# Mutating a nanobody against ribonuclease VapC

The nanobody covered a largely helical surface of ribonuclease VapC from Bacillota, where hydrophobic side chains lay beside acidic residues and exposed backbone.

Target sequence: MIKYMLDTNIIAYAINKSSPEVISNLLKHNPEEICISAITMAELEYGIMHSSKPERNRAALMMFLAEISVVSFDSNAAYDYGVIRQDLQNKGQLIGANDMLIAAQARSLGVTLVTHNVREISRVENLKYEDWCE

Starting nanobody: QVQLVESGGGLVQAGGSLRLSCAASGSIQYFLRKGWYRQAPGKQRELVATIWFFVGEYYADSVKGRFTISRDNAKNTVYLQMNSLKPEDTAVYYCRHRRTINGEYEGYWGQGTQVTVSS

A model of the two together, with the target as the first chain:
């Protein structure tokens, strides 16, 4: 059963080993309980195509993702997105467009969003989140 | 074509040790994940240990400190060293790995090897 969704920055920290805390937290959990959004996958694919070594970076990403799931964005996530975006706009507290999609998906699935961007993600109501950089 | 051949199971007394092997055959140049699962009678298959590239070795809490996963890339073989075995470790043990074909993952299971731990 999926319990955690990693945001784009967390997965980058894991692959680059730039945060020992992220690595430690990943090893505390069964990888089958961990996923990423297809939105995160899209961001990673752009980063690969923009990089100087796209074949190498894709191979590295594929090796990391072999243990965890990539979850498609569906109509339940889309409903939560509409609610979240309107709420944040009413408060003058919009966050990044892709971050809203990812947060909406995590909330619609009832999973914990793993993020280092707690300041902005905490603006999203009824969303569980944890910072694995700590 | 990829075939996974498991070996090393058997009957052992509690406190004993076994080493499982999972050899992969075929023309696969690149294997992304190799892990060990187990299924006890009447229970669902559970992940026991896996090698997670860039992260490290994951172990289920029930086996931490007793089991060690390792690999020999030259032989396309993954091992599970099981020490201090307990009756609750009795299960059929399966290896699994994935490879990429045409940008998609394909997962493979071994046939399973029985491990029985007597008290």
């Amino acid at each position: 059963m999926i319990k955690y969704m990693l945001d784009t920055n967390i997965i980058a920290y894991a692959i680059n080993k730039s945060s020992p805390e992220v690595i430690s937290n990943l090893l505390k959990h069964n990888p089958e309980e961990i996923c990423i959004s297809a939105i995160t996958m899209a961001e990673l694919e752009y980063g690969i195509m923009h990089s100087s070594k796209p074949e190498r970076n894709r191979a590295a990403l594929m090796m990391f993702l072999a243990e965890i799931s990539v979850v498609s964005f569906d109509s339940n996530a889309a409903y939560d997105y509409g609610v979240i975006r309107q709420d944040l706009q009413n408060k003058g507290q919009l966050i990044g467009a892709n971050d809203m999609l990812i947060a909406a998906q995590a909330r619609s699935l009832g999973v914990t969003l793993v993020t280092h961007n707690v300041r902005e993600i905490s603006r999203v109501e009824n969303l569980k989140y944890e910072d694995w950089c700590e | 074509q990829v075939q996974l051949v498991e070996s090393g199971g058997g009957l052992v007394q509690a406190g004993g040790s076994l080493r499982l092997s999972c050899a992969a055959s075929g023309s696969i140049q690149y294997f992304l994940r190799k892990g060990w699962y187990r299924q006890a009678p009447g229970k669902q298959r559970e992940l026991v240990a896996t090698i997670w590239f860039f992260v490290g070795e994951y172990y289920a809490d029930s086996v931490k400190g007793r089991f060690t996963i390792s690999r020999d890339n030259a032989k396309n073989t993954v091992y599970l060293q099981m020490n201090s075995l307990k009756p609750e470790d009795t299960a059929v043990y399966y290896c699994r790995h994935r490879r990429t074909i045409n940008g998609e993952y394909e997962g493979y299971w071994g046939q399973g090897t029985q491990v029985t731990v007597s008290s």

All structures and binding changes described here were predicted by computation, not observed experimentally. Residues are numbered sequentially along each chain, not by an antibody scheme.

Initially, the nanobody's CDR2 loop lay against target Ile23, Leu26, Leu27 and Phe64, with its Trp52 also reaching target Pro31, Ile34, Glu67 and Ile68. CDR1 and CDR3 met target Met62 and Ala66, while framework Tyr37 and Leu47 contacted target Glu32. Each design was compared with the template, the best sequence up to that point. Mutations were always in the nanobody.

## Design 1

Mutating Phe54 to Met in CDR2 and Arg99 to Ser in CDR3 improved the modelled interface. Phe54 had rested on target Ala60, Met63 and Phe64; the flexible methionine instead reached target Ile15, and its backbone hydrogen-bonded to target Lys17. Position 99 made no steady contact either way, so the new contacts were the likelier explanation. This design became the template.

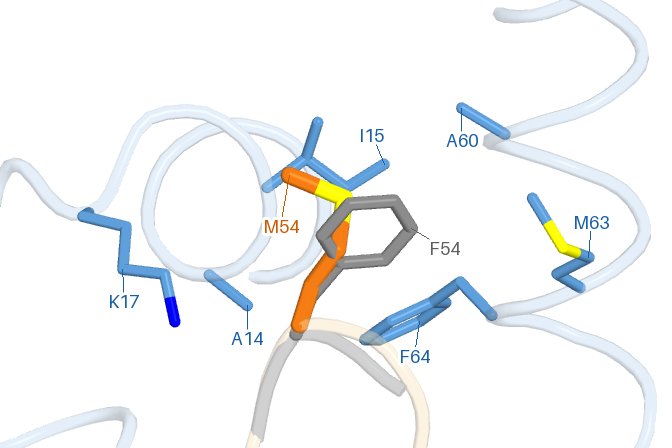
Phe54 to Met near target Ile15, Lys17 and Phe64, with the old side chain gray, the new one orange and target residues blue. Dashes in these pictures mark polar contacts in a single prediction; the description keeps to bonds found in a majority of the models.

## Design 2

Tyr30 to Ser in CDR1 with Ile101 to Pro in CDR3 was predicted to be neutral. Neither original residue had steadily contacted the target. Ser30 grazed target Met63 and Pro101 lay against target Met62 and Leu65, without apparent net benefit. The template was retained.

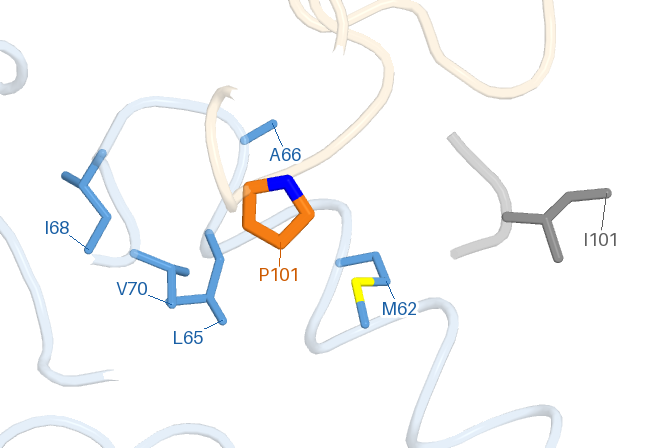
Ile101 to Pro near target Met62 and Leu65, with the old binder superimposed on the new pose.

## Design 3

The calculation favored Leu32 to Pro with Arg33 to Ser, both in CDR1. Leu32 had no steady contact in the template, whereas proline met target Met63 and may have stiffened the loop. Serine replaced arginine's salt bridge to target Glu67 with a hydrogen bond and still touched target Ala66, so a positive charge appeared dispensable. Both mutations were carried forward.

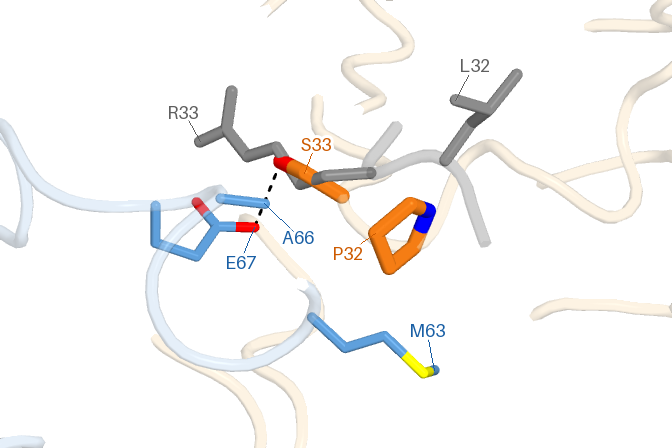
Leu32 to Pro and Arg33 to Ser beside target Met63, Ala66 and Glu67.

## Design 4

With Phe53 to Tyr in CDR2 and Thr100 to Ile in CDR3, the design ranked better. Tyr53 kept target Met63 but gave up target Ala60 and Phe64. Ile100 extended threonine's contact with target Met62 to Leu65 and Ala66, plausibly because a nonpolar side chain suited that surface. Neither mutation was tested alone, and both entered the template.

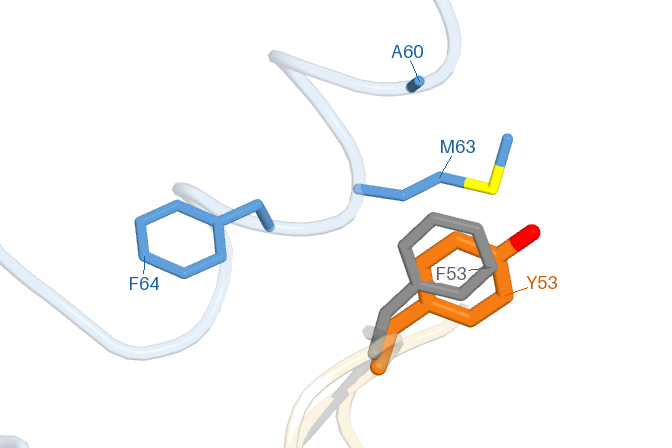
Phe53 to Tyr near target Ala60, Met63 and Phe64.

## Design 5

Thr50 to Asn and Glu57 to Arg, both in CDR2, were predicted to be deleterious together. Asparagine preserved the hydrogen bond to target Glu67 but lacked threonine's packing against it. Position 57 still only brushed target Leu27, and nanobody Tyr58 lost contact with that leucine. Both mutations were discarded.

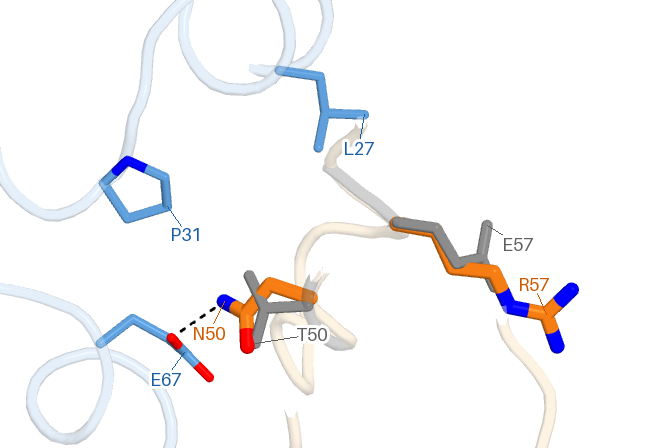
Thr50 to Asn and Glu57 to Arg with target Leu27, Pro31 and Glu67.

## Design 6

The modelled interface deteriorated sharply with Tyr53 to Ser and Val55 to Gly in CDR2. Valine had nestled against target Ile23, Leu26, Leu27 and Phe64; glycine, lacking a side chain, left that hydrophobic patch. Ser53 gained hydrogen bonds to target Glu67 and the Met63 backbone, but nanobody Thr50 lost its hold on Glu67. The new bonds apparently could not compensate, and the template stood.

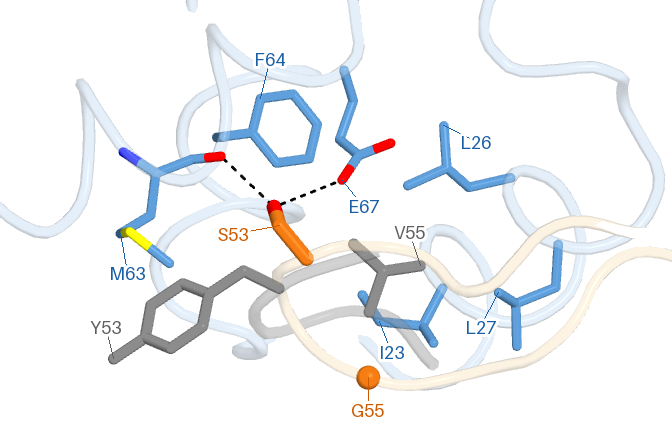
Tyr53 to Ser and Val55 to Gly near target Leu26, Leu27, Met63, Phe64 and Glu67.

## Design 7

Ser33 to Lys with Val55 to Gly ranked far worse and was dropped. No reliable pose emerged, so the new contacts could not be read. The mutations removed both valine's hydrophobic side chain and the serine that had hydrogen-bonded to target Glu67.

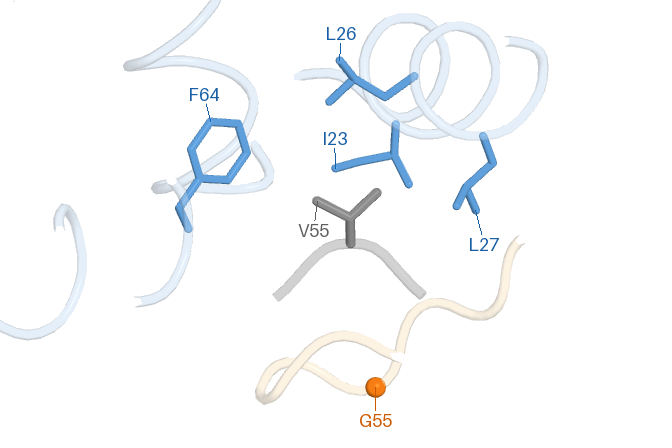
Val55 to Gly near target Ile23, Leu26, Leu27 and Phe64, with the variant placed on the earlier pose.

## Design 8

Pro32 to Asn with Tyr105 to Leu in CDR3 left the ranking about level. Asparagine only skimmed target Met63. Leucine kept target Ala66 but lost tyrosine's hydrogen bonds to the target backbone at Leu65 and Ile68. New packing elsewhere, including nanobody Phe31 on target Ala59, may have offset these losses. The template was unchanged.

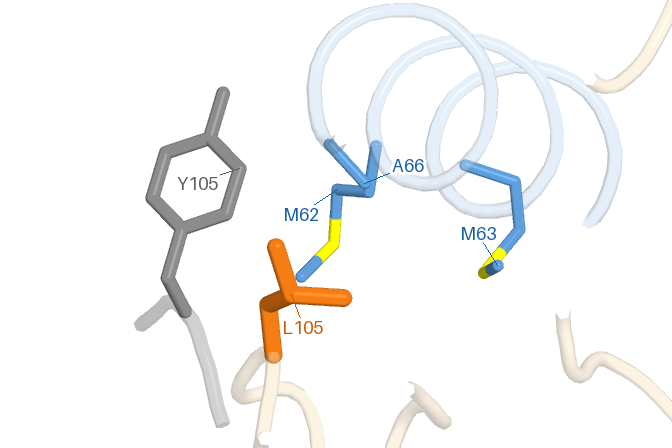
Tyr105 to Leu near target Met62, Met63 and Ala66, with the old binder overlaid on the new pose.

## Design 9

The calculation was indifferent to Ser99 to Gln with Ile100 to Val. Position 99 remained peripheral. Valine kept target Met62 and exchanged target Leu65 and Ala66 for Met63, suggesting that either branched hydrophobic residue could serve. Neither mutation was adopted.

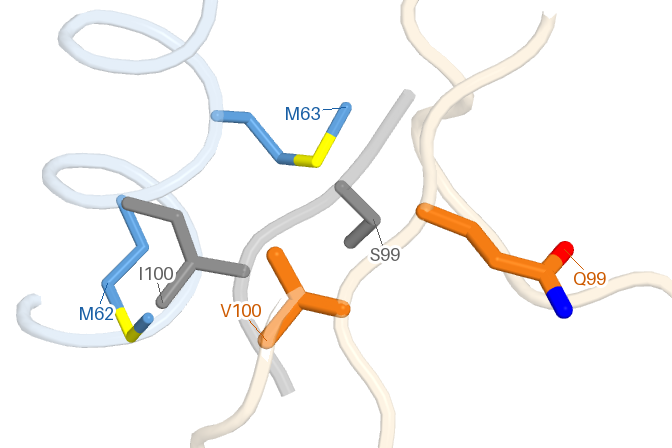
Ser99 to Gln and Ile100 to Val near target Met62 and Met63, with the old binder superimposed on the new pose.

## Design 10

Val55 to Gly with Glu57 to Ile was strongly disfavored by the calculation. Glycine again vacated the hydrophobic patch, and isoleucine, like glutamate, scarcely reached target Leu27. Nanobody Thr50 also lost target Glu67. A hydrophobic residue at 57 apparently could not replace valine, which the template kept.

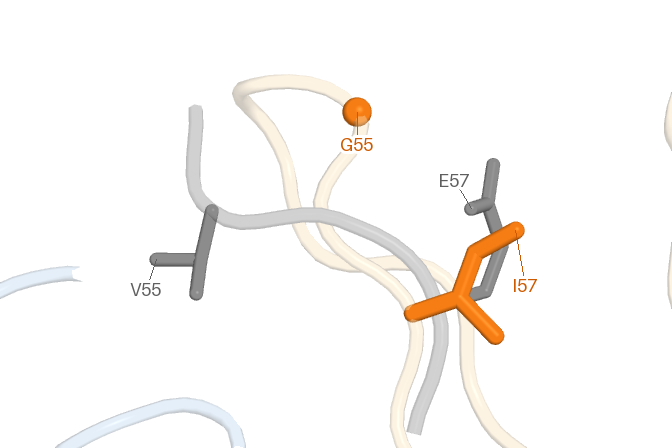
Val55 to Gly and Glu57 to Ile, with the old binder overlaid on the new pose and no target residue near enough to draw.

## Design 11

Tyr58 to Gln in CDR2 and Arg98 to Gln in CDR3 were predicted to be highly deleterious as a pair. Tyrosine had covered target Leu27, His29, Asn30 and Pro31, and arginine had hydrogen-bonded to the target's Ala66 backbone. With no dependable pose, the damage could not be assigned to either mutation, and both were rejected.

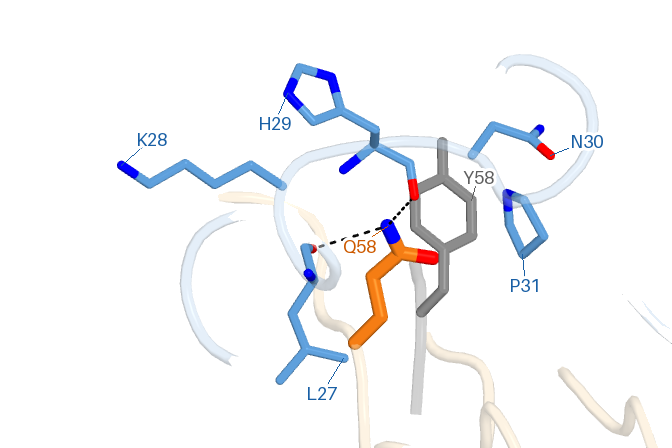
Tyr58 to Gln beside target Leu27, His29, Asn30 and Pro31.

## Design 12

Combining Pro32 to Tyr with Val55 to Ala gave a much worse ranking. Tyrosine retained target Met63, but alanine only grazed target Ile23 and Leu27, its methyl group probably too small for the patch. Nanobody Ile100 also lost target Leu65 and Ala66. The template was retained.

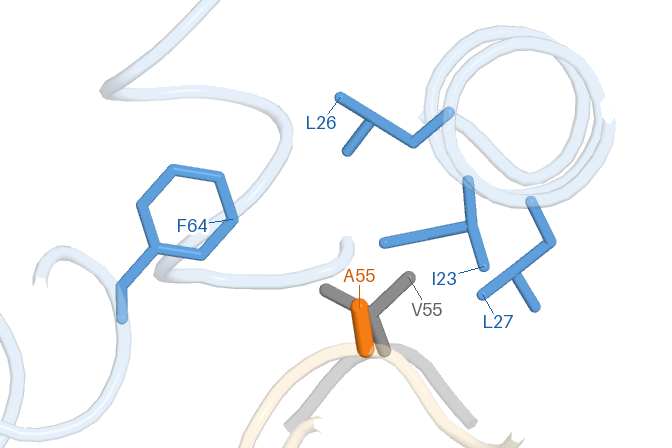
Val55 to Ala facing target Ile23, Leu26, Leu27 and Phe64.

## Design 13

Ile51 to Leu and Gly56 to Phe in CDR2 made the modelled interface deteriorate greatly. Position 51 lost its marginal contact with target Glu67. Where glycine had brushed target Leu27, phenylalanine met the same patch as nanobody Val55, while nanobody Trp52 lost target Ile34 and nanobody Met54 lost target Ile15. The ring may have crowded the loop. Neither mutation was kept.

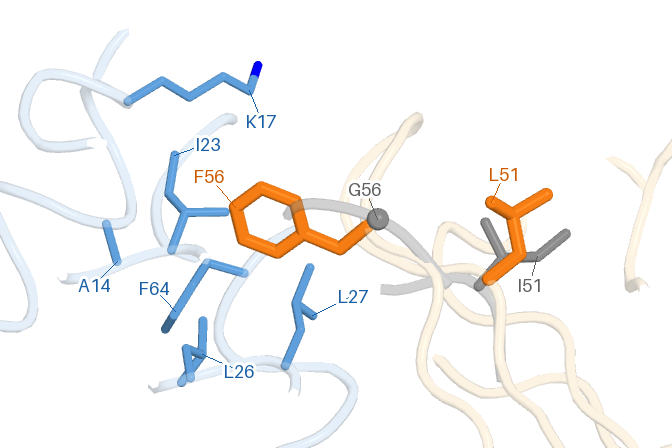
Ile51 to Leu and Gly56 to Phe near target Ile23, Leu26, Leu27 and Phe64.

## Design 14

The calculation heavily disfavored Thr50 to Pro with Tyr105 to His. Histidine preserved tyrosine's backbone hydrogen bonds and added one to target Ala66. Proline, which cannot donate a hydrogen bond, lost threonine's bond to target Glu67 and was the likelier cause. The template stood.

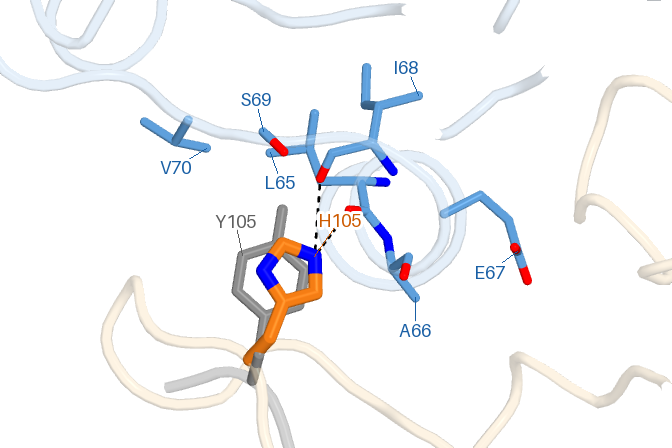
Tyr105 to His beside target Leu65, Ala66 and Ile68.

## Design 15

Met54 to Tyr with Val55 to Gly ranked far below the template and was discarded. Tyrosine leaned on target Lys17 but lost the backbone hydrogen bond and the contact with target Ile15. Glycine made no steady contact, and nanobody Trp52 lost its hydrogen bond to the target's Phe64 backbone, suggesting a wider disturbance of CDR2.

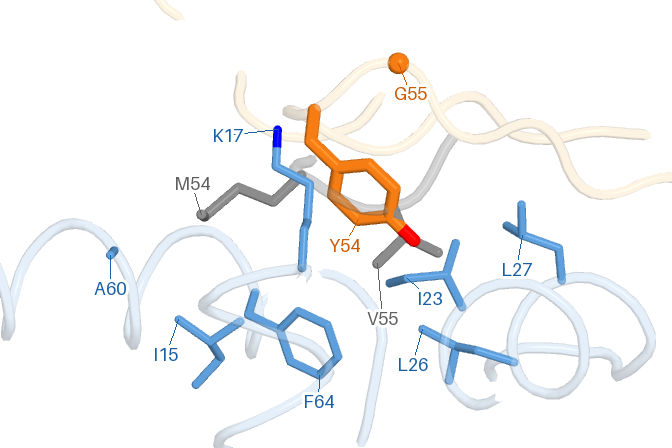
Met54 to Tyr and Val55 to Gly near target Ile15, Lys17, Leu27 and Phe64.

## Design 16

A large deterioration of the modelled interface followed Glu57 to Pro with Tyr58 to Asn. Position 57 stayed marginal, although proline may have strained the backbone. Asparagine kept target Pro31 and hydrogen-bonded to the target's His29 backbone, but covered less surface than the aromatic ring. The template was unchanged.

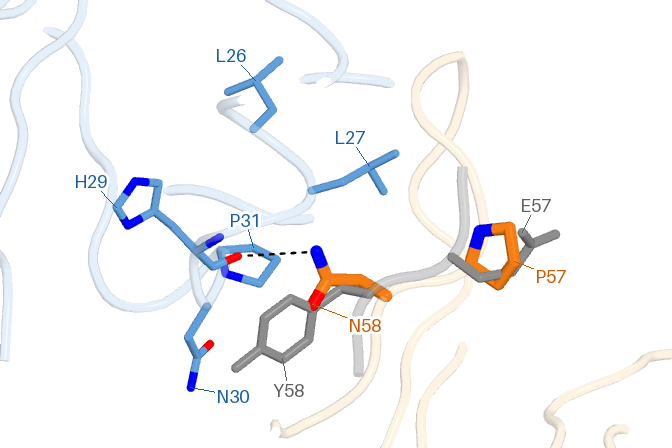
Glu57 to Pro and Tyr58 to Asn near target Leu27, His29, Asn30 and Pro31.

## Design 17

Ser33 to Trp with Glu57 to Trp ranked worse and was not adopted. Trp33 spread onto target Met62 and Met63, trading serine's hydrogen bond to target Glu67 for one to the Met63 backbone. Trp57 hardly reached target Leu27, and nanobody Met54 lost its bond to target Lys17. The lost bonds may have outweighed the added packing.

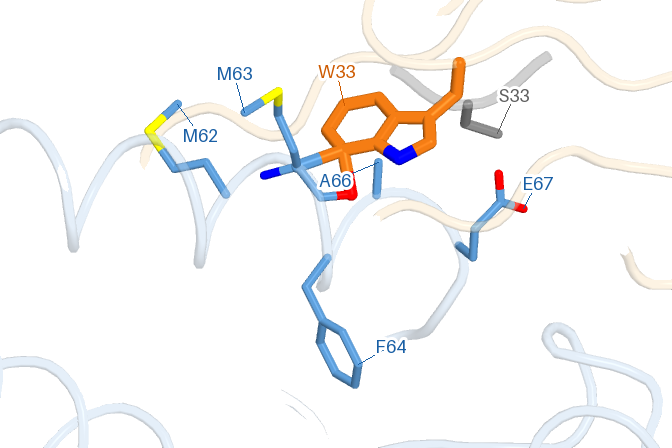
Ser33 to Trp near target Met62, Met63, Ala66 and Glu67.

## What the predictions favored

Design 4 was the best overall, ranking far above the start with a confidently predicted interface. It carried Leu32 to Pro, Arg33 to Ser, Phe53 to Tyr, Phe54 to Met, Arg99 to Ser and Thr100 to Ile.

Final nanobody: QVQLVESGGGLVQAGGSLRLSCAASGSIQYFPSKGWYRQAPGKQRELVATIWYMVGEYYADSVKGRFTISRDNAKNTVYLQMNSLKPEDTAVYYCRHRSIINGEYEGYWGQGTQVTVSS

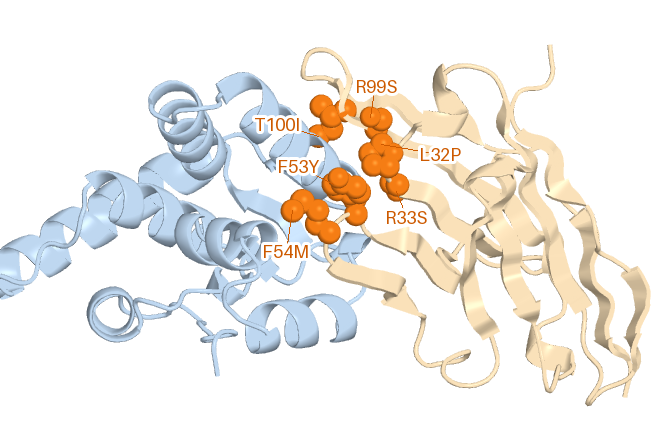
The final complex, with the target pale blue, the binder pale orange and side chains differing from the start as orange spheres.

Because mutations came in pairs, preferences at single positions remained inferences. The clearest was for valine at nanobody position 55, against target Ile23, Leu26, Leu27 and Phe64: every design that shrank it ranked far worse. Nanobody Trp52, never mutated, made extensive contacts alongside it.

Elsewhere in the nanobody, the predictions favored an aromatic ring at 58 over target His29 to Pro31, methionine at 54 toward target Ile15, and small hydroxyl side chains at 33 and 50 for target Glu67. The target surface from Met62 to Ala66 suited proline at 32, tyrosine at 53 and a branched hydrophobic residue at 100, with Arg98 and Tyr105 bonding to target backbone. Positions 57 and 99 offered little contact.

The calculation argued against designs with glycine or alanine at 55, a bulky ring at 56, proline at 50, or a polar amide in place of the ring at 58.